Side-chain substitutions in a minibinder for QueE

The target was 7-carboxy-7-deazaguanine synthase (QueE) from Hyperthermus butylicus.

Target sequence: MSRSARRKTSALNTVLRVVEVFASIQGEGPFTGTYSVFVRLAGCNLRCPFCDTRYAWSLEAGKPLGVEELVEEIARYEPSLVVITGGEPLLQRHPLNSLVEGLESLGLRVQLETNGILPAPARDEQLWRVYHVVSPKDVPVRVPGAKLHPSWVDYARATGRAWFKFLVANEQHVREVAEYVAKLGIPRSRVYIMPLTPEKLDMKELLELHSRIASLAVKWRLNFSPRLHLLVQLP

Starting binder: SDEFKKRFEEVVRKMLELIRRYEETGDEKYLEEALRLAEEAVRLARESGDPELISEALNLLAIVLFLLGRFEEADRVLEEAMKIWEEH

Computed backbone of the complex, before any changes:
């Protein structure tokens, strides 16, 4: 039984609540440095104290936008990558699958950013075939209720299209991440550690933090993610 | 204490399984049942007095509320969870 067959109700299911669409560079994770269009969806199931995008928390912060119009807007940028982020994009799962279908019909490469609390895509979802960067918030930063859904590990293993990215400030955090991923059976090749950046770092401090976390990534044999957009002062 | 925590974990486990079933079938009866369990998890967490459990239960309740389309309620619940966690 297809989820689309059971959930197809009306053309209104082709609407997304969108906070912003903009071009920039993907600054984080496995696609760092890629010319990208970012689609920030409204609504989040968490209120993380360190969140840089608090303006996207409420679903009402988003403007309703038809999926077909959104696909056309994105295509005009001629992106090398479409990054779907938010809030938590999977709260709008049904119309999100429609957006992915439209983008893939144009040959556009798509990456989703998620906190991983809601399940990984099923085989019959359009989201099954896109890339995912999963940022669990229960380790080391310990946001309550932010437990990674176990299907993400199974999905990563089955498809090779998911990576796990963790904010860290020091070696103790890296140790906690290493223990966490080992317990869950996540291979090191799928793990990124990324600097947890305080709001008031100057450029020298930001670079020093990057250097420290990168050195820890090498020491612990994990991938390093910069926050490149902060270093080059892009959105 | 430990008994509240064990009961809380059992309720949460059942709730998450119902969400998974909803995602597989599209049948809203699973969400309605998940809502009952999420509300029970909040009650258990509040009885425990543990701020971390209360924040966790509220965040989980918000997921079910979002899936049911009850967005203003979900936002209020998440604001409460954040306040409790920040004060802890």
């Amino acid at each position: 039984m297809s989820r689309s067959a059971r959930r197809k109700t009306s053309a209104l299911n082709t609407v997304l609540r969108v906070v912003e669409v903009f071009a920039s560079i993907q600054g984080e994770g496995p696609f760092t440095g890629t010319y990208s269009v970012f689609v920030r969806l409204a609504g989040c199931n968490l209120r993380c104290p360190f969140c840089d995008t608090r303006y996207a928390w409420s679903l009402e912060a988003g403007k309703p936008l038809g999926v077909e119009e959104l696909v056309e807007e994105i295509a005009r940028y001629e992106p090398s990558l479409v990054v779907i982020t938010g809030g938590e994009p999977l709260l709008q799962r049904h119309p999100l699958n429609s957006l992915v279908e439209g983008l893939e019909s144009l040959g556009l490469r798509v990456q989703l950013e998620t906190n991983g609390i809601l399940p990984a895509p099923a085989r019959d979802e359009q989201l099954w075939r896109v890339y995912h960067v999963v940022s669990p918030k229960d380790v080391p930063v310990r946001v309550p209720g932010a437990k990674l859904h176990p299907s993400w590990v199974d999905y990563a293993r089955a498809t090779g299209r998911a990576w796990f990215k963790f904010l860290v400030a020091n070696e103790q955090h890296v140790r906690e991440v290493a223990e966490y991923v080992a317990k869950l059976g996540i291979p090191r090749s799928r793990v990124y550690i990324m600097p947890l950046t305080p709001e008031k770092l100057d450029m020298k401090e930001l670079l020093e933090l990057h250097s420290r976390i990168a050195s820890l990534a090498v020491k612990w044999r994990l991938n390093f993610s910069p926050r490149l957009h902060l270093l080059v002062q892009l959105p | 204490s430990d008994e509240f925590k064990k009961r809380f974990e059992e309720v949460v486990r059942k709730m998450l399984e119902l969400i998974r079933r909803y995602e597989e079938t599209g049948d809203e009866k699973y969400l309605e049942e998940a809502l009952r369990l999420a509300e029970e998890a909040v009650r258990l967490a509040r009885e425990s007095g543990d701020p971390e459990l209360i924040s966790e239960a509220l965040n989980l309740l918000a997921i079910v509320l979002f899936l049911l389309g009850r967005f203003e309620e979900a936002d209020r619940v998440l604001e409460e969870a954040m306040k409790i966690w920040e004060e802890h």

All structures here were predicted, and every change in binding was computed from them rather than measured.

Trial 1 made the binder substitutions L16→E + W85→F. L16, in helix 1, had no consistent contact with the target, while W85, in helix 4, rested against target P49 and P144. The pair was slightly favored by the calculation and was kept. E16 formed a hydrogen bond to target H149, and F85 retained only P144. The binder shifted, moving its N59 hydrogen bond from the backbone of target P144 to that of N45. The added polar contact may have helped, but neither substitution was tested alone.

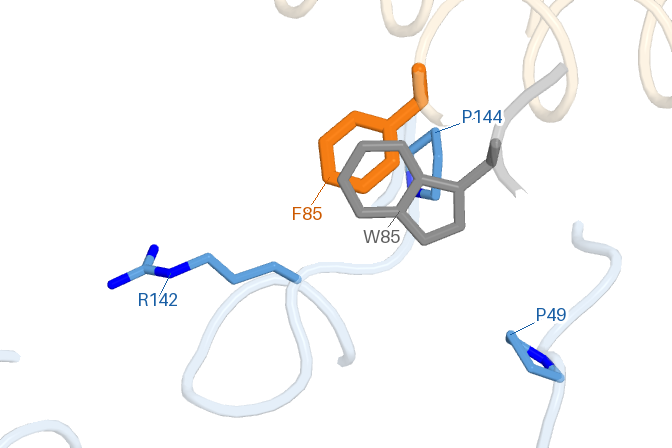
W85→F near target P49, R142 and P144, with the old side chain gray, the new one orange and target residues blue. Here and below, any dashes link polar atoms that lie close in one sampled model; the text goes by what most predictions agree on, which may be fewer bonds.

Trial 2 applied D75→A + F85→W to that design. In helix 4, D75 had formed a salt bridge with target R47, and F85 had touched target P144. The variant was far inferior by the score, and no reliable binding arrangement emerged. Since tryptophan at 85 had been accommodated at the start, loss of the charge pair was the likelier cause.

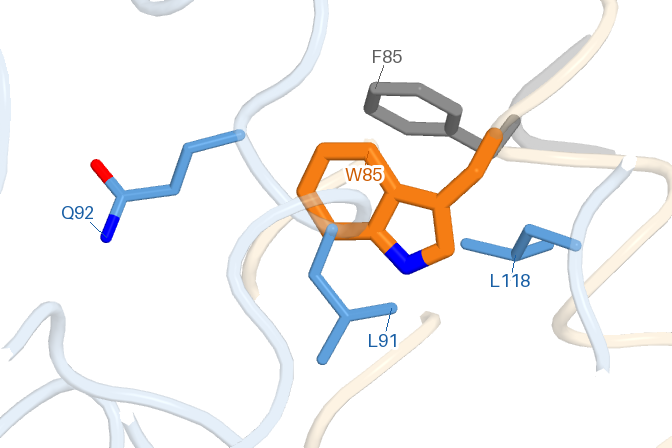
F85→W with target L91, Q92 and L118, the old binder superimposed on the new pose.

Trial 3 combined L67→Y + F85→W. L67, in helix 3, had only grazed target L91, while F85 lay against target P144. The calculation strongly disfavored the pair and could not place the binder with confidence. Possibly the larger, more polar tyrosine did not fit beside L91.

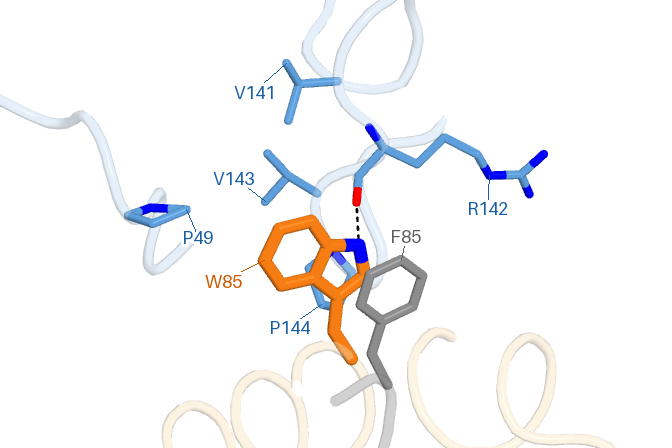
F85→W beside target P49 and the V141–P144 loop segment.

Trial 4 introduced L68→Q + R70→D + F85→W. Unlike F85, neither L68 in helix 3 nor R70 in the following loop had a lasting target contact. The result was inferior by the score. Q68 and D70 found no partners, although W85 reached target P49 and P144 and hydrogen-bonded to the R142 backbone. These contacts did not explain the decline.

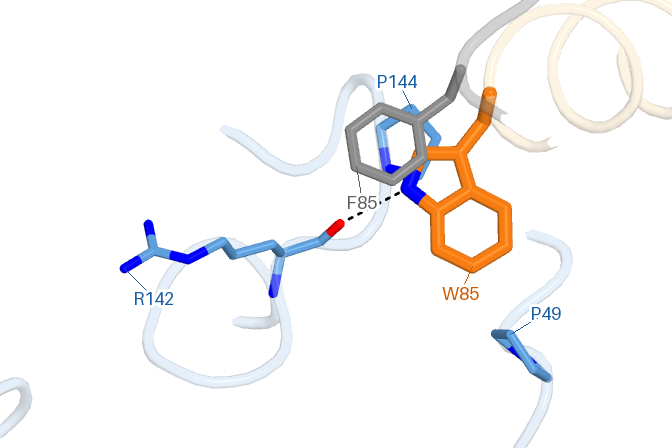
F85→W with target P49, R142 and P144.

Trial 5 tested F71→W + F85→W, enlarging two helix 4 rings that had touched target L59 and P144, respectively. The calculation disfavored it. W71 still met L59, and W85 spread over target P49, V143 and P144, but the binder moved and its I63 left target L118. That displacement may have cost more than the larger rings gained.

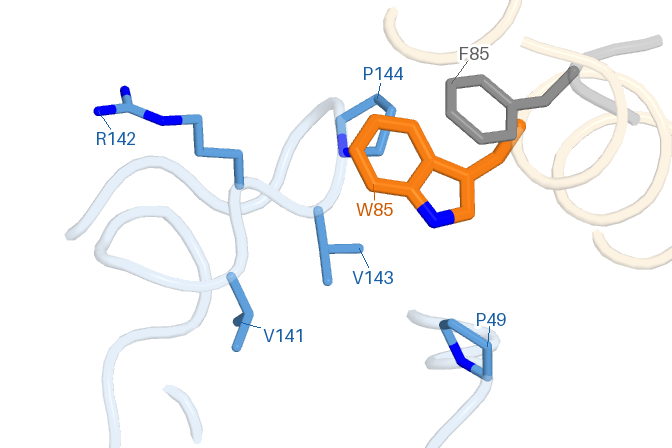
F85→W near target P49 and V141–P144, the old binder superimposed on the new pose.

Trial 6 made R70→D + F85→W, again changing the uninvolved loop arginine and the ring on target P144. It was slightly inferior by the score. D70 only brushed target R6, W85 bonded to the target R142 backbone, and binder M82 lost target P49. The milder decline than in trial 4 suggested that L68→Q had carried its own cost, perhaps within the binder's fold.

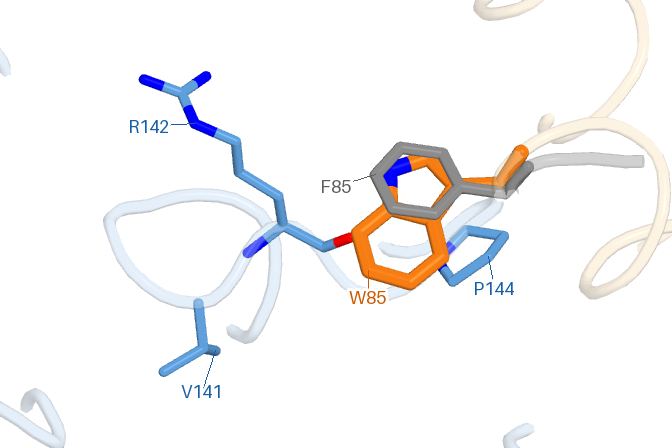
F85→W alongside target V141, R142 and P144.

Trial 7 brought together R13→E + E16→Y + F85→W. R13, in helix 1, had no regular partner, E16 bonded to target H149, and F85 touched target P144. The combination was slightly superior by the score and became the best design so far. Y16 lay against target P119 and H149 and hydrogen-bonded to the I117 backbone. W85 covered target P49 and R142–P144, bonding to the R142 backbone, while E13 stayed uninvolved. Tyrosine's ring and hydroxyl plausibly suited a site offering both packing and a backbone partner, though its share was not isolated.

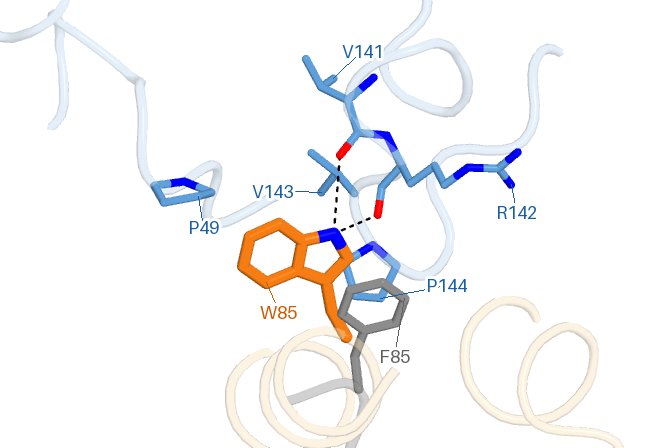
F85→W among target P49, V141, R142, V143 and P144.

Trial 8 made E13→R + Y16→E + F71→L. E13 had no steady contact, Y16 occupied the target's I117, P119 and H149 site, and F71 touched target L59. The variant was probably inferior by the score. E16 kept only H149, L71 still met L59, and the binder shifted, with W85 losing target P49 and its R142 hydrogen bond. Either lost ring could have contributed.

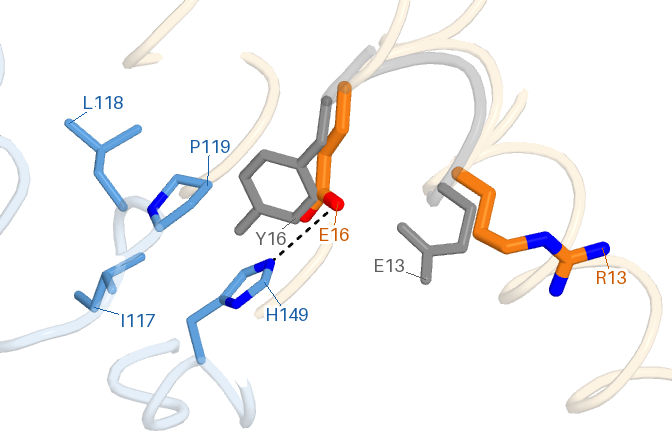
Y16→E + E13→R with target I117, L118, P119 and H149.

Trial 9 used E13→R + Y16→E + S55→A, pairing the same reversions with a change to a helix 3 serine that sat against target P144. It was slightly disfavored by the calculation. A55 preserved that contact, while E16 again reached only target H149. Losing the tyrosine's contacts could account for the decline, so alanine was possibly tolerated.

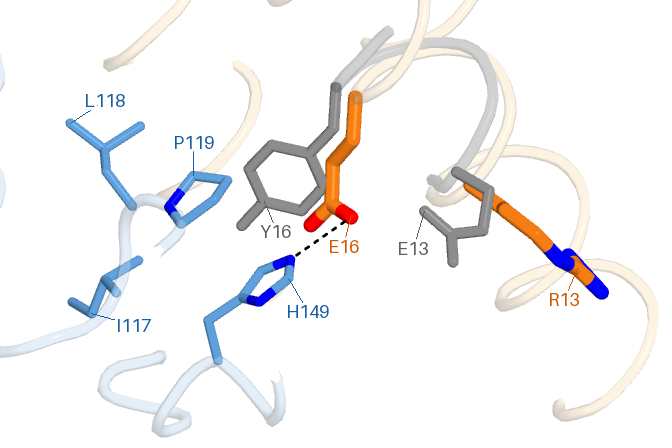
Y16→E + E13→R near target I117–P119 and H149.

Trial 10 changed only the serine against target P144, with S55→Y. The design was far inferior by the score, and its placement on the target became uncertain. A bulky ring probably lacked room where serine and alanine had fitted.

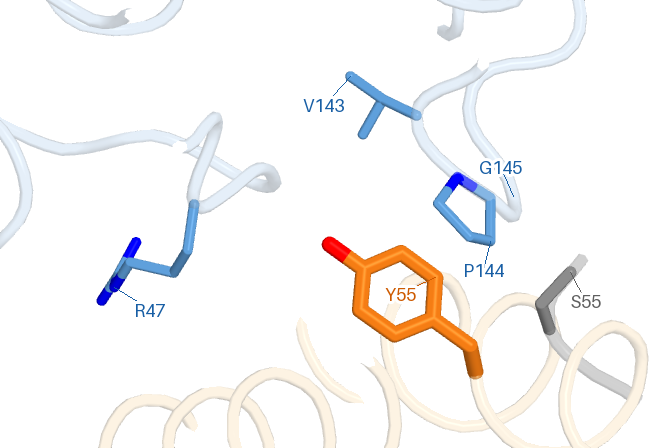
S55→Y beside target R47, V143, P144 and G145.

Trial 11 introduced E24→R + F71→W + W85→Y. E24, in helix 1, had no stable partner, F71 touched target L59, and W85 covered target P49 and R142–P144. The calculation favored the set, and it was carried forward. R24 formed a salt bridge with target D124, W71 spanned target R17, L59 and E60, and Y85 kept just P144. The new charge pair and broader packing may have outweighed the lost contacts. W71 had reached only L59 in trial 5, so any benefit from it seemed to depend on context.

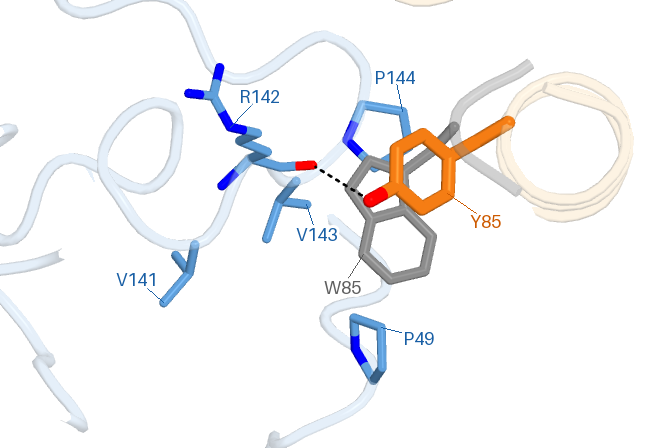
W85→Y with target P49 and V141–P144.

Trial 12 tested E56→Y + F66→L + M82→W. In helix 3, E56 had skimmed target G145 and K147, and F66 had contacted target C44, N45, L59 and L91. M82, in helix 4, had met target R47, P49 and P144. The variant was about level by the score and was not adopted. Y56 leaned on K147, L66 retained N45 and L91, and W82 traded R47 for target V143. Gains and losses may have balanced.

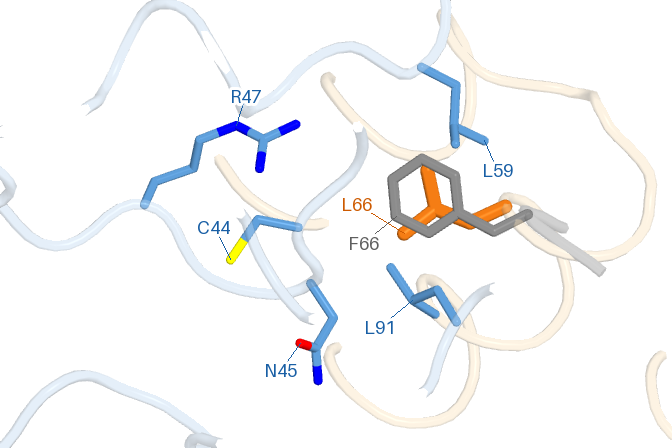
F66→L among target C44, N45, R47, L59 and L91.

Trial 13 made F66→L + M82→W, replacing the same ring on target L91 and methionine on target R47. The calculation showed no real preference, and the best design so far stood. Both new residues behaved as in trial 12, and binder L67 settled against target L91, perhaps compensating for the smaller L66. Omitting E56→Y made little difference.

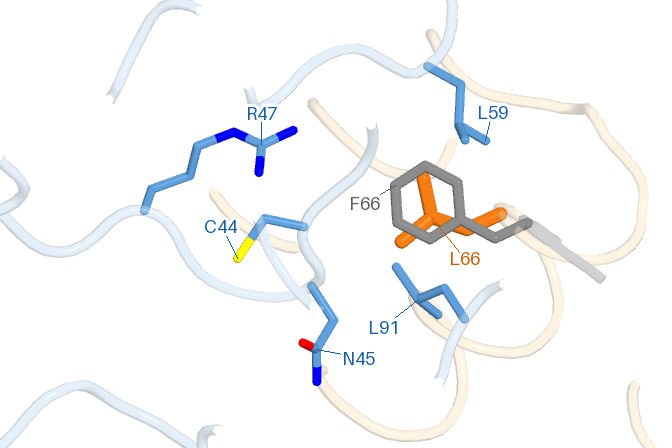
F66→L with target C44, N45, R47, L59 and L91.

Trial 14 paired E56→Y + M82→W, altering the light contact near target K147 and the packing on target R47, P49 and P144. It too was roughly equal by the score and was set aside. Y56 and W82 repeated their earlier contacts, and binder R20 gained a salt bridge with target E125. Comparison with trial 12 suggested that phenylalanine and leucine served similarly at 66.

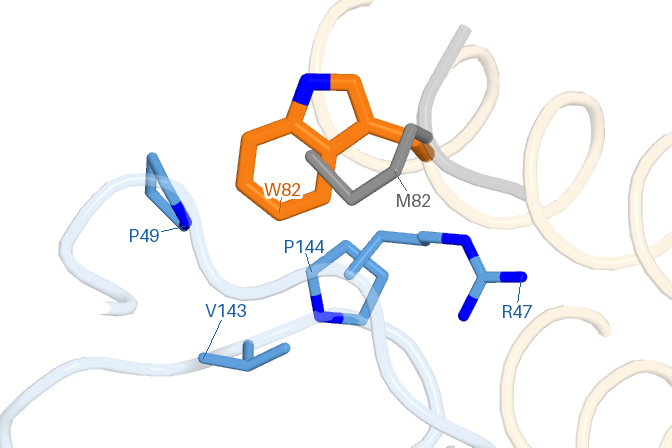
M82→W near target R47, P49, V143 and P144.

Trial 15 combined Y16→L + A62→N + M82→W. Y16 had engaged target I117, P119 and H149, A62 in helix 3 had no persistent contact, and M82 lay on target R47, P49 and P144. The calculation strongly disfavored the variant. L16 kept only P119, and W82 added target V143. N62 bonded to the target N45 backbone, but binder F66 lost target C44 and N45. Because W82 had appeared in neutral variants, the missing tyrosine or crowding by N62 was the likelier cause.

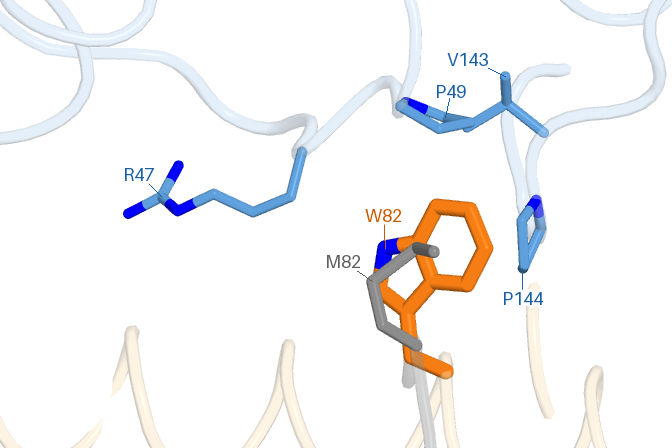
M82→W alongside target R47, P49, V143 and P144.

The overall best design came from trial 11. It differed from the start by R13→E + L16→Y + E24→R + F71→W + W85→Y and was far superior to it by the score, with a confidently predicted interface.

Final binder: SDEFKKRFEEVVEKMYELIRRYERTGDEKYLEEALRLAEEAVRLARESGDPELISEALNLLAIVLFLLGRWEEADRVLEEAMKIYEEH

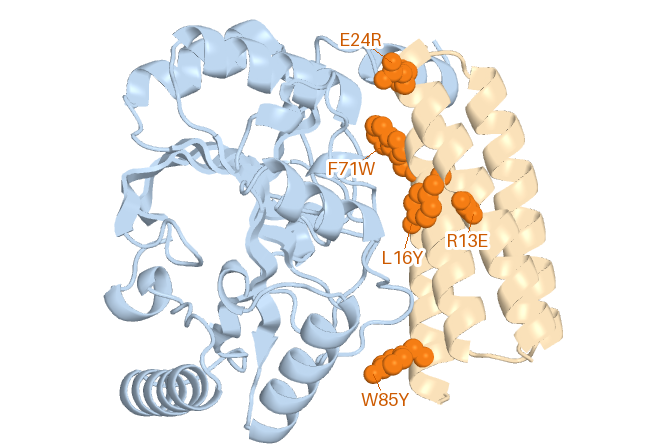
The final complex, with the target pale blue, the binder pale orange and side chains that differ from the start as orange spheres.

Against this target, the predictions favored an interface spread over three binder helices. On helix 1, they preferred tyrosine at 16 for target I117, P119 and H149, with E23 and R24 opposite target R93 and D124. On helix 3, they favored a small residue at 55 against target P144 and hydrophobic residues at 63 and 66 near target N45 and L91. On helix 4, the preferred design paired acidic D75 with target R47, placed nonpolar L78 and M82 nearby, and set aromatic rings at 71 and 85 against target L59 and P144.

The clearest thing to avoid was bulk at 55. Removing the acid at 75, placing tyrosine at 67, and combining leucine at 16 with asparagine at 62 also accompanied large predicted losses, although each came with another substitution.